The target is an ABM domain-containing protein: MTIHLRLRVAAARRDEFLAFLRDAVPFYERPGGIRVRLLRDERDPETYIEVIEYASRDAYERDQQRVEHDLEMRARLQRWRALLEGPPVVEVYAEDERSVQPVVEGKS

The starting binder is a nanobody, numbered sequentially along its chain: QVQLVESGGGLVQPGRSLRLSCAASGYGLSIIQWAWYRQAPGKQRELVASILYSFIPFYADSVKGRFTISRDNGKNTVYLQMNSLKPEDTAVYYCNVNSRPYWGQGTQVTVSS

Computed backbone of the complex, before any changes:
């Protein structure tokens, strides 16, 4: 399961945002089964995608419990929010179980 | 496919409150972000509020301090508590899941004396 969070961060806040993530990502990944990457748009330096990959549905559900109950996680997420210019655009992906077989078009 | 059902709209006087609900159903659904949008006649649909799975909310400036978004992950439901309603809040309100271009019928909110 993969989440894309498309974010906007003002140019003046870029260094603060990157420093925040360098400190926060190891904390996000600590339970295992979670990998976080940051992509920047090559043509718009204020646009980023935070890519969050969960190894399993269980890893995602455990992370949701942390988000709800862990005070340090909540504090970090509040700091994250304060760095953003508005809400993220969200996309959610899963591996397609049926993608492994090529489709053969009908020929007689 | 995700099914979205909005409810809780109505006709109220200025200064009163309404609480909107939206329920989602669909197999394998992971709801990372709920959002409420509204559309008044002759205007474009606009974001009112959103809430991430982390319970981090975002609000349009026009509703900040008056509206509260919340989510119940166990029920796949989002709520919008609308206090101190103004005539300018009159619109059809739509919920949205994960920034997708899927919309329900919406629920009409009319604020009029």
């Amino acid at each position: 399961m993969t989440i894309h969070l498309r974010l906007r961060v003002a140019a003046a806040r870029r260094d603060e945002f990157l420093a925040f993530l360098r400190d926060a990502v190891p904390f996000y990944e600590r339970p295992g089964g979670i990998r976080v990457r940051l992509l920047r748009d090559e043509r718009d330096p204020e646009t980023y995608i935070e890519v969050i990959e969960y190894a399993s549905r269980d890893a995602y559900e455990r992370d949701q419990q942390r988000v709800e109950h862990d005070l340090e996680m909540r504090a970090r997420l509040q700091r994250w929010r304060a760095l953003l210019e508005g809400p993220p655009v969200v996309e959610v992906y899963a591996e397609d179980e049926r993608s492994v077989q090529p489709v053969v078009e009908g020929k007689s | 496919q995700v099914q979205l059902v909005e409810s809780g709209g109505g006709l109220v006087q200025p200064g009163r409150s309404l609480r909107l609900s939206c329920a989602a159903s669909g197999y394998g659904l992971s709801i990372i972000q709920w959002a409420w949008y509204r559309q008044a006649p002759g205007k474009q649909r606009e974001l009112v509020a959103s809430i991430l799975y982390s319970f981090i909310p975002f609000y349009a400036d026009s509703v900040k301090g008056r509206f509260t978004i919340s989510r119940d992950n166990g029920k796949n439901t989002v709520y919008l508590q609308m206090n101190s309603l103004k005539p300018e809040d009159t619109a059809v309100y739509y919920c949205n899941v994960n920034s997708r271009p899927y919309w329900g019928q919406g629920t009409q909110v009319t604020v009029s004396s």

All structures and binding effects here are computed predictions, not measurements.

Swapping in Ile31Val + Tyr53Ser + Phe55Asn + Ser99Leu is predicted to leave the nanobody a far weaker binder. In the starting design, Tyr53 and Phe55 of CDR2 lie against the target's helical Gln64, Val67 and Glu68, Ser99 of CDR3 hydrogen-bonds to the backbone of target Val90, and Ile31 has no lasting contact. The variant gives up both rings and that hydroxyl and cannot be placed reliably. The starting design remains the template, the best design so far, on which each variant is built.

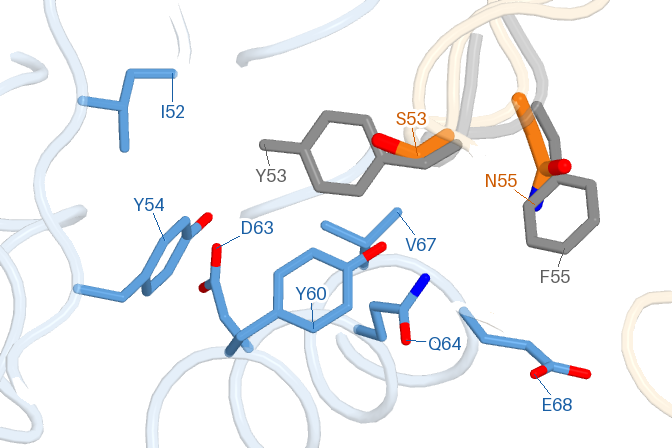
Tyr53Ser and Phe55Asn are overlaid on the template's pose, with old side chains gray, new ones orange, and target residues including Gln64, Val67 and Glu68 blue. Throughout, dashed lines are the polar contacts of just the one model drawn; a bond that most other predictions lack is treated as absent in the text.

After Phe58Tyr + Ser99Leu, the predicted affinity is far lower. Binder Phe58 rests on target Arg81 and the Gly86–Pro88 loop. Tyrosine keeps the ring, so suspicion falls on the recurring Leu99, but no dependable pose emerges to separate the two effects.

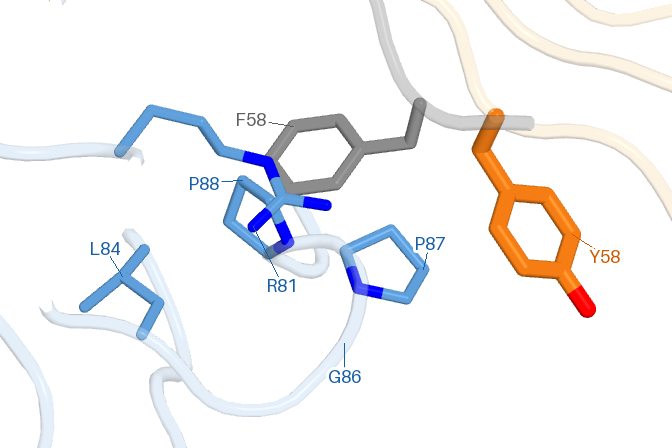
Phe58Tyr is shown with target Arg81, Gly86, Pro87 and Pro88.

Relative to the template, Ile56Asn is expected to bind about the same. Ile56 touches Leu77, Gln78 and Arg81 on a target helix. Asparagine keeps the latter two contacts and hydrogen-bonds to the Leu77 backbone, while binder Pro57 loses its backbone bond to target Arg81. Gains and losses appear to cancel, and the template keeps isoleucine.

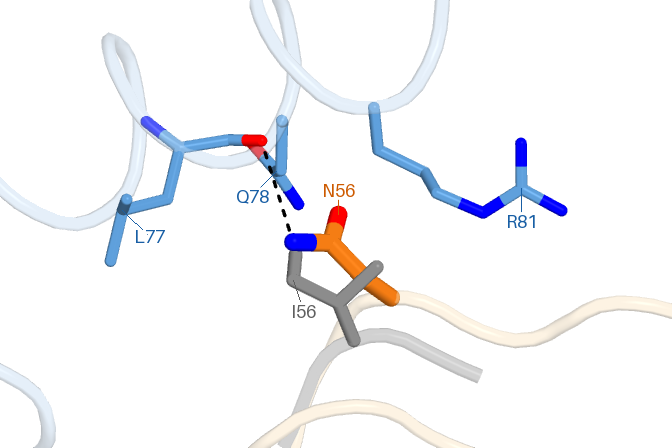
Ile56Asn is shown with target Leu77, Gln78 and Arg81.

Phe58Ser + Ser99Lys makes the nanobody a far looser binder in the model. Serine removes the ring covering the target's proline loop, and lysine puts a long, charged chain where Ser99 meets the target strand. Either could be costly, but the variant's placement is too uncertain to tell.

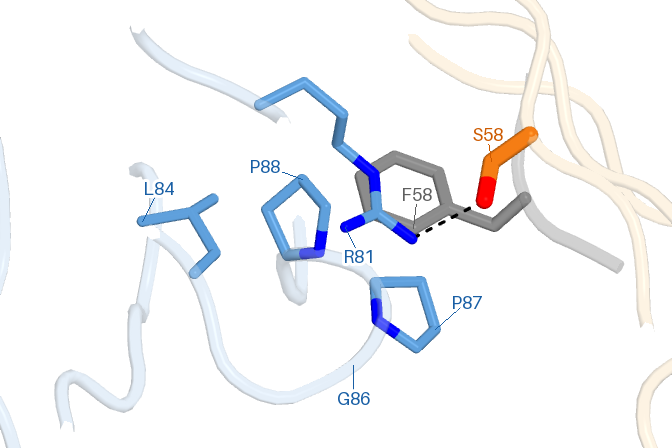
Phe58Ser appears beside target Arg81, Pro87 and Pro88.

Swapping in Ser50Thr + Pro57Thr is predicted to give a stronger binder. Ser50 only grazes target Pro87, whereas threonine, with its extra methyl, sits against it. Thr57 preserves the backbone hydrogen bond to target Arg81, and binder Phe58 now reaches target Leu84. A snugger fit around this loop may explain the gain, and both mutations enter the template.

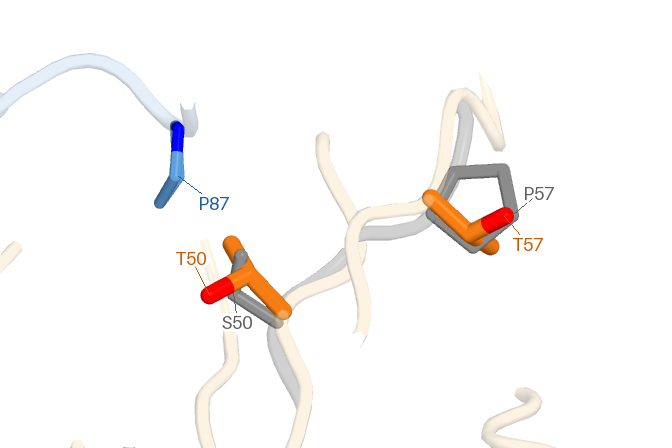
Ser50Thr and Pro57Thr are shown with target Pro87.

After Thr50Val + Phe55Ile + Ile56Ser + Ser99Arg, the computed affinity is lower. Val50 still touches target Pro87, and position 55 shifts from target Glu68 to Arg74, Leu77 and Gln78. Ser56 bonds to the backbone of target Leu77 but offers less nonpolar surface. Arg99 leans on target Val89 and loses the Val90 backbone bond, a plausible part of the cost.

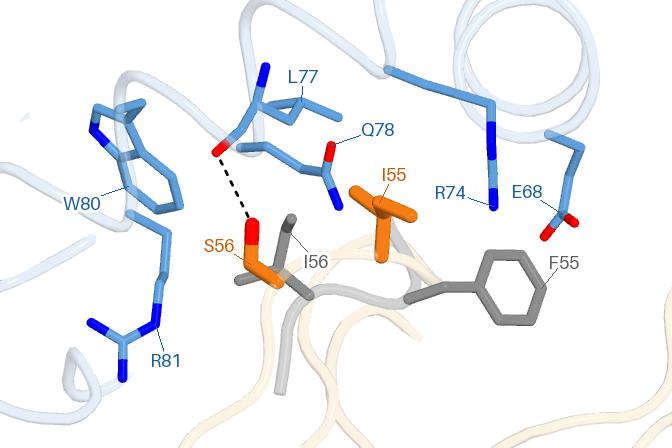
Phe55Ile and Ile56Ser appear with target Glu68, Arg74, Leu77, Gln78 and Arg81.

Relative to the template, Tyr53Leu + Ser54Gln + Phe55Arg + Phe58Glu is expected to bind worse. Position 53 moves from target Tyr60 and Gln64 to Leu77 and Trp80, while binder Gln54 bonds to Gln64. Arg55 bonds to the backbone of target Glu68 but brings its positive charge near target Arg74. Glu58 forms a salt bridge with target Arg81 yet leaves the proline loop. Lost packing and repulsion may outweigh the new polar contacts.

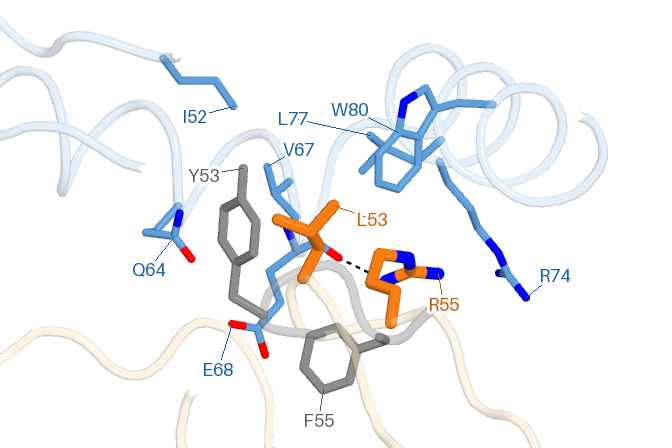
Tyr53Leu and Phe55Arg are shown with target Gln64, Glu68, Arg74, Leu77 and Trp80.

Leu52Phe + Ile56Lys is predicted to make the binder far looser. Leu52 nestles against target Trp80 and Pro88, where a ring may be too bulky, and Lys56 would place a positive charge near target Arg81. Without a trustworthy pose, both explanations are conjecture.

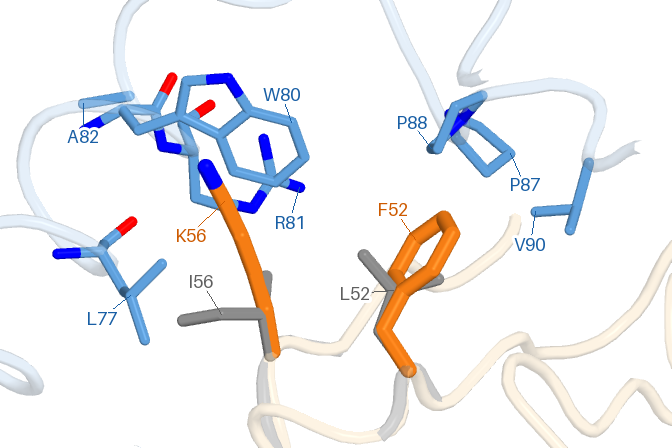
Leu52Phe and Ile56Lys are overlaid on the template's pose near target Trp80, Arg81 and Pro88.

Swapping in Ile32Phe + Ile56Arg leaves a far weaker binder in the model. Ile32 of CDR1 fits among target Ile3, Tyr60, Val90 and Val92. Phenylalanine may overfill this hydrophobic patch, and arginine again brings positive charge toward target Arg81. The variant finds no convincing position on the target.

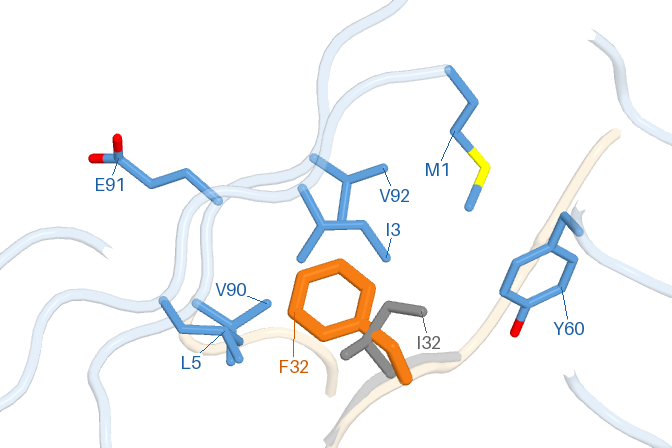
Ile32Phe is overlaid on the template's pose among target Ile3, Tyr60, Val90 and Val92.

After Phe58Arg + Asn98Glu, the predicted affinity is far lower. Charges replace the ring on the target's Arg81 and proline loop and the neutral amide beside target Val90. Both sites seem ill suited to these charges, though the new contacts cannot be assigned.

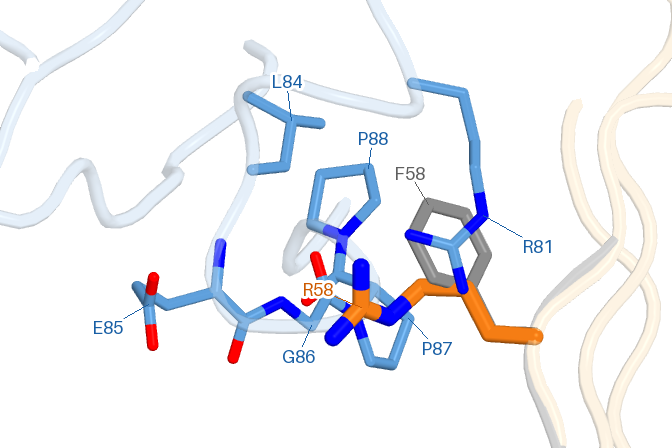
Phe58Arg is overlaid on the template's pose beside target Arg81, Pro87 and Pro88.

Relative to the template, Leu29Ala + Tyr53Lys + Ser54Thr + Thr57Ile is expected to bind worse. Ala29 loses a marginal contact with target Arg57. Lys53 still touches target Gln64 but loses the backbone bond to it and the contact with target Tyr60. Thr54 trades a backbone bond to target Arg74 for contact with Val67, and Ile57 retains the bond to target Arg81. A poorer hold on the target's helices is the likely cause.

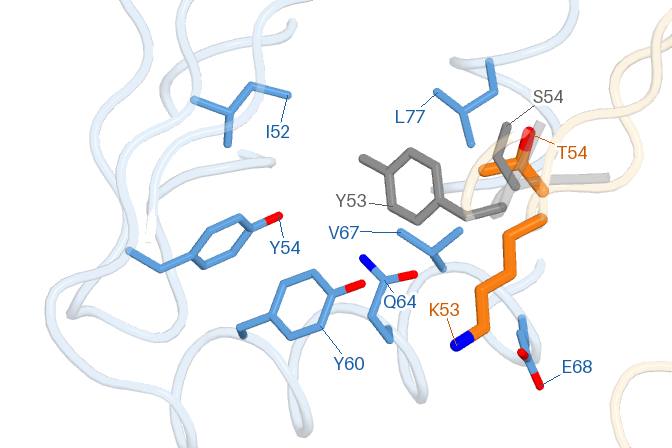
Tyr53Lys and Ser54Thr appear with target Tyr60, Gln64, Val67 and Leu77.

Phe58His + Ser99Trp is computed to make the binder far looser. Histidine offers the target's proline loop a smaller, more polar ring, and tryptophan puts great bulk where serine bonds to target Val90. No reliable complex results, so the blame cannot be divided.

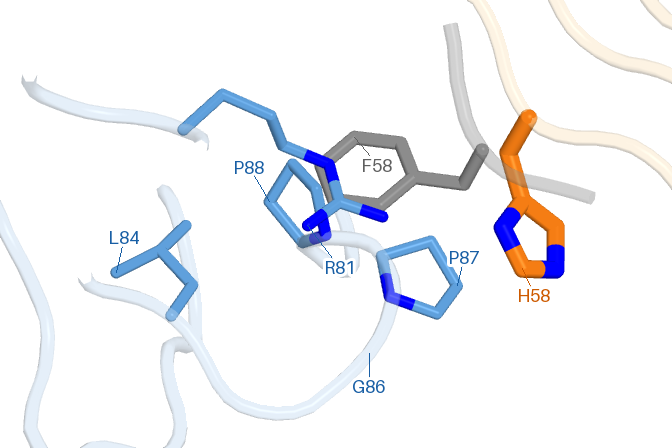
Phe58His is shown with target Arg81, Leu84, Pro87 and Pro88.

Swapping in Ile56Leu is predicted to yield a stronger binder. Leucine keeps the contacts with target Leu77, Gln78 and Arg81 and adds Trp80, so branching farther from the backbone seems to fit this helix better. Neighboring contacts shift too: binder Ser54 gains hydrogen bonding to target Glu68, while binder Tyr53 loses its bond to Gln64. Leu56 joins the template.

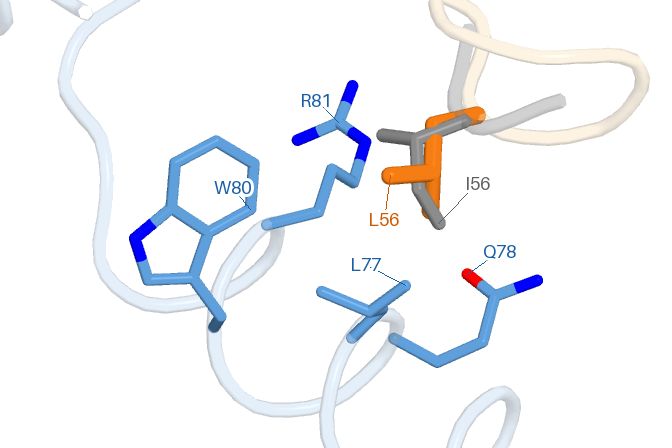
Ile56Leu is shown with target Leu77, Gln78, Trp80 and Arg81.

After Thr50Tyr + Phe58Ile, the modeled affinity is lower. Tyr50 keeps contact with target Pro87 and adds a hydrogen bond to the Pro88 backbone. Ile58 holds target Arg81 and Pro87 but loses Gly86 and Pro88, suggesting that the new bond cannot replace a flat ring across the loop.

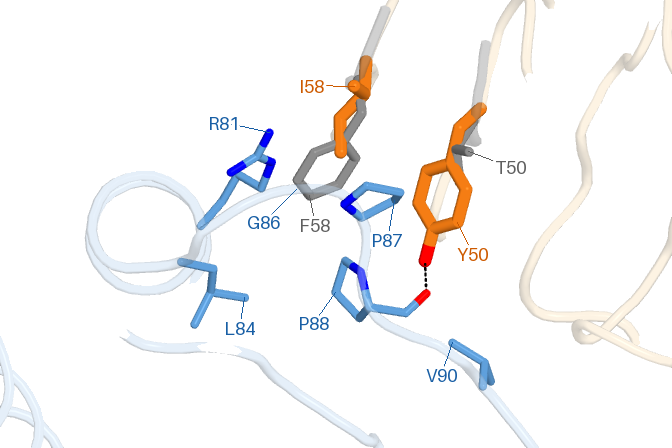
Thr50Tyr and Phe58Ile appear with target Arg81, Gly86, Pro87 and Pro88.

Relative to the template, Phe55Asp + Asn98Met is expected to bind far worse. In this template, Phe55 lies against target Val67, Arg74, Leu77 and Gln78, whereas aspartate merely brushes Arg74. Position 98 is peripheral before and after, which points to the lost ring without isolating it. CDR1 also loses contacts with target Arg57 and Ile3.

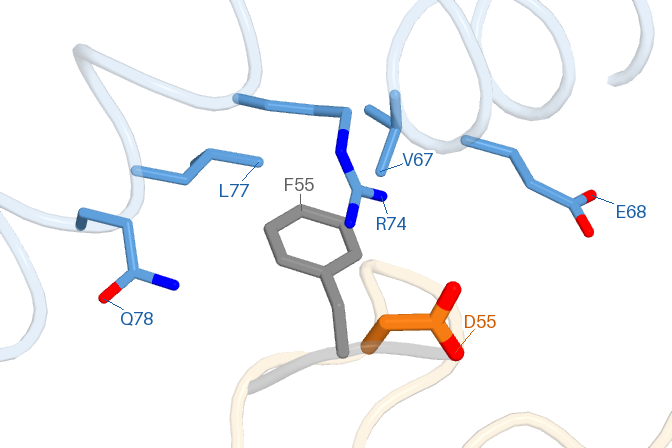
Phe55Asp is shown with target Val67, Arg74, Leu77 and Gln78.

Ser30Thr + Phe55Tyr + Phe58Trp + Ser99Asn is predicted to make the binder tighter. Thr30 keeps the hydrogen bond to target Arg57 and contact with Tyr60, and adds Val92. Tyr55 stays on target Arg74 and Leu77, leaves Gln78 and bonds to the Val67 backbone. Trp58 covers the same residues as phenylalanine and bonds to the backbone of target Gly86. Asn99 preserves serine's contacts with target Val89 and Val90. Adding hydrogen bonds while retaining the rings may account for the gain, and all four mutations are kept.

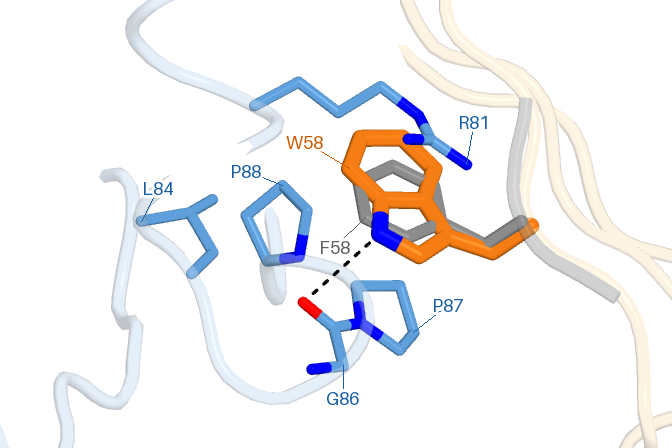
Phe58Trp is shown with target Arg81, Gly86, Pro87 and Pro88.

The best design carries Ser30Thr + Ser50Thr + Phe55Tyr + Ile56Leu + Pro57Thr + Phe58Trp + Ser99Asn and is predicted to bind far better than the start: QVQLVESGGGLVQPGRSLRLSCAASGYGLTIIQWAWYRQAPGKQRELVATILYSYLTWYADSVKGRFTISRDNGKNTVYLQMNSLKPEDTAVYYCNVNNRPYWGQGTQVTVSS

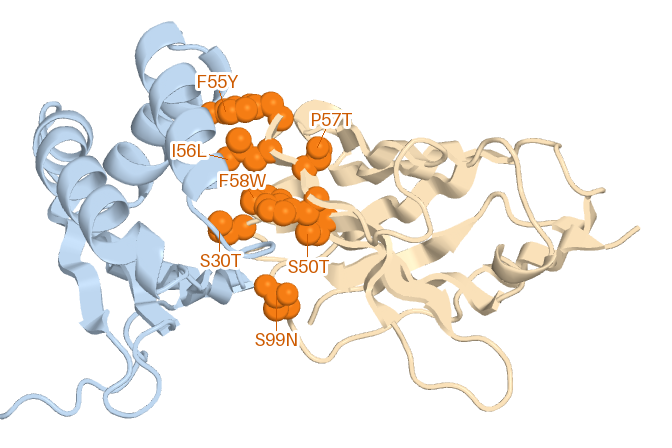
The final complex shows the target in pale blue and the binder in pale orange, with mutated side chains as orange spheres.

The predictions favor a binder whose CDR2 spreads uncharged side chains over the target's helices and proline loop. Binder positions 55 and 58 do best with aromatic rings that can also bond to the target backbone, tyrosine and tryptophan respectively. Position 56 prefers leucine against target Trp80, the only gain traced to a single mutation. Binder Thr50, Leu52 and Tyr53 complete the packing, while Ser54 and the Thr57 backbone supply hydrogen bonds. On the target's strands, the favored arrangement has binder Thr30 and Ile32 against Val92, with Gln33 and a compact polar residue at 99 bonding to the backbone of target Val90.

The predictions disfavor losing the rings at binder positions 53, 55 and 58, adding positive charge near target Arg74 or Arg81, enlarging binder Ile32 or Leu52 to phenylalanine, and putting long or bulky residues at 99. Each of these cautions comes from variants with several mutations, so the individual costs remain uncertain.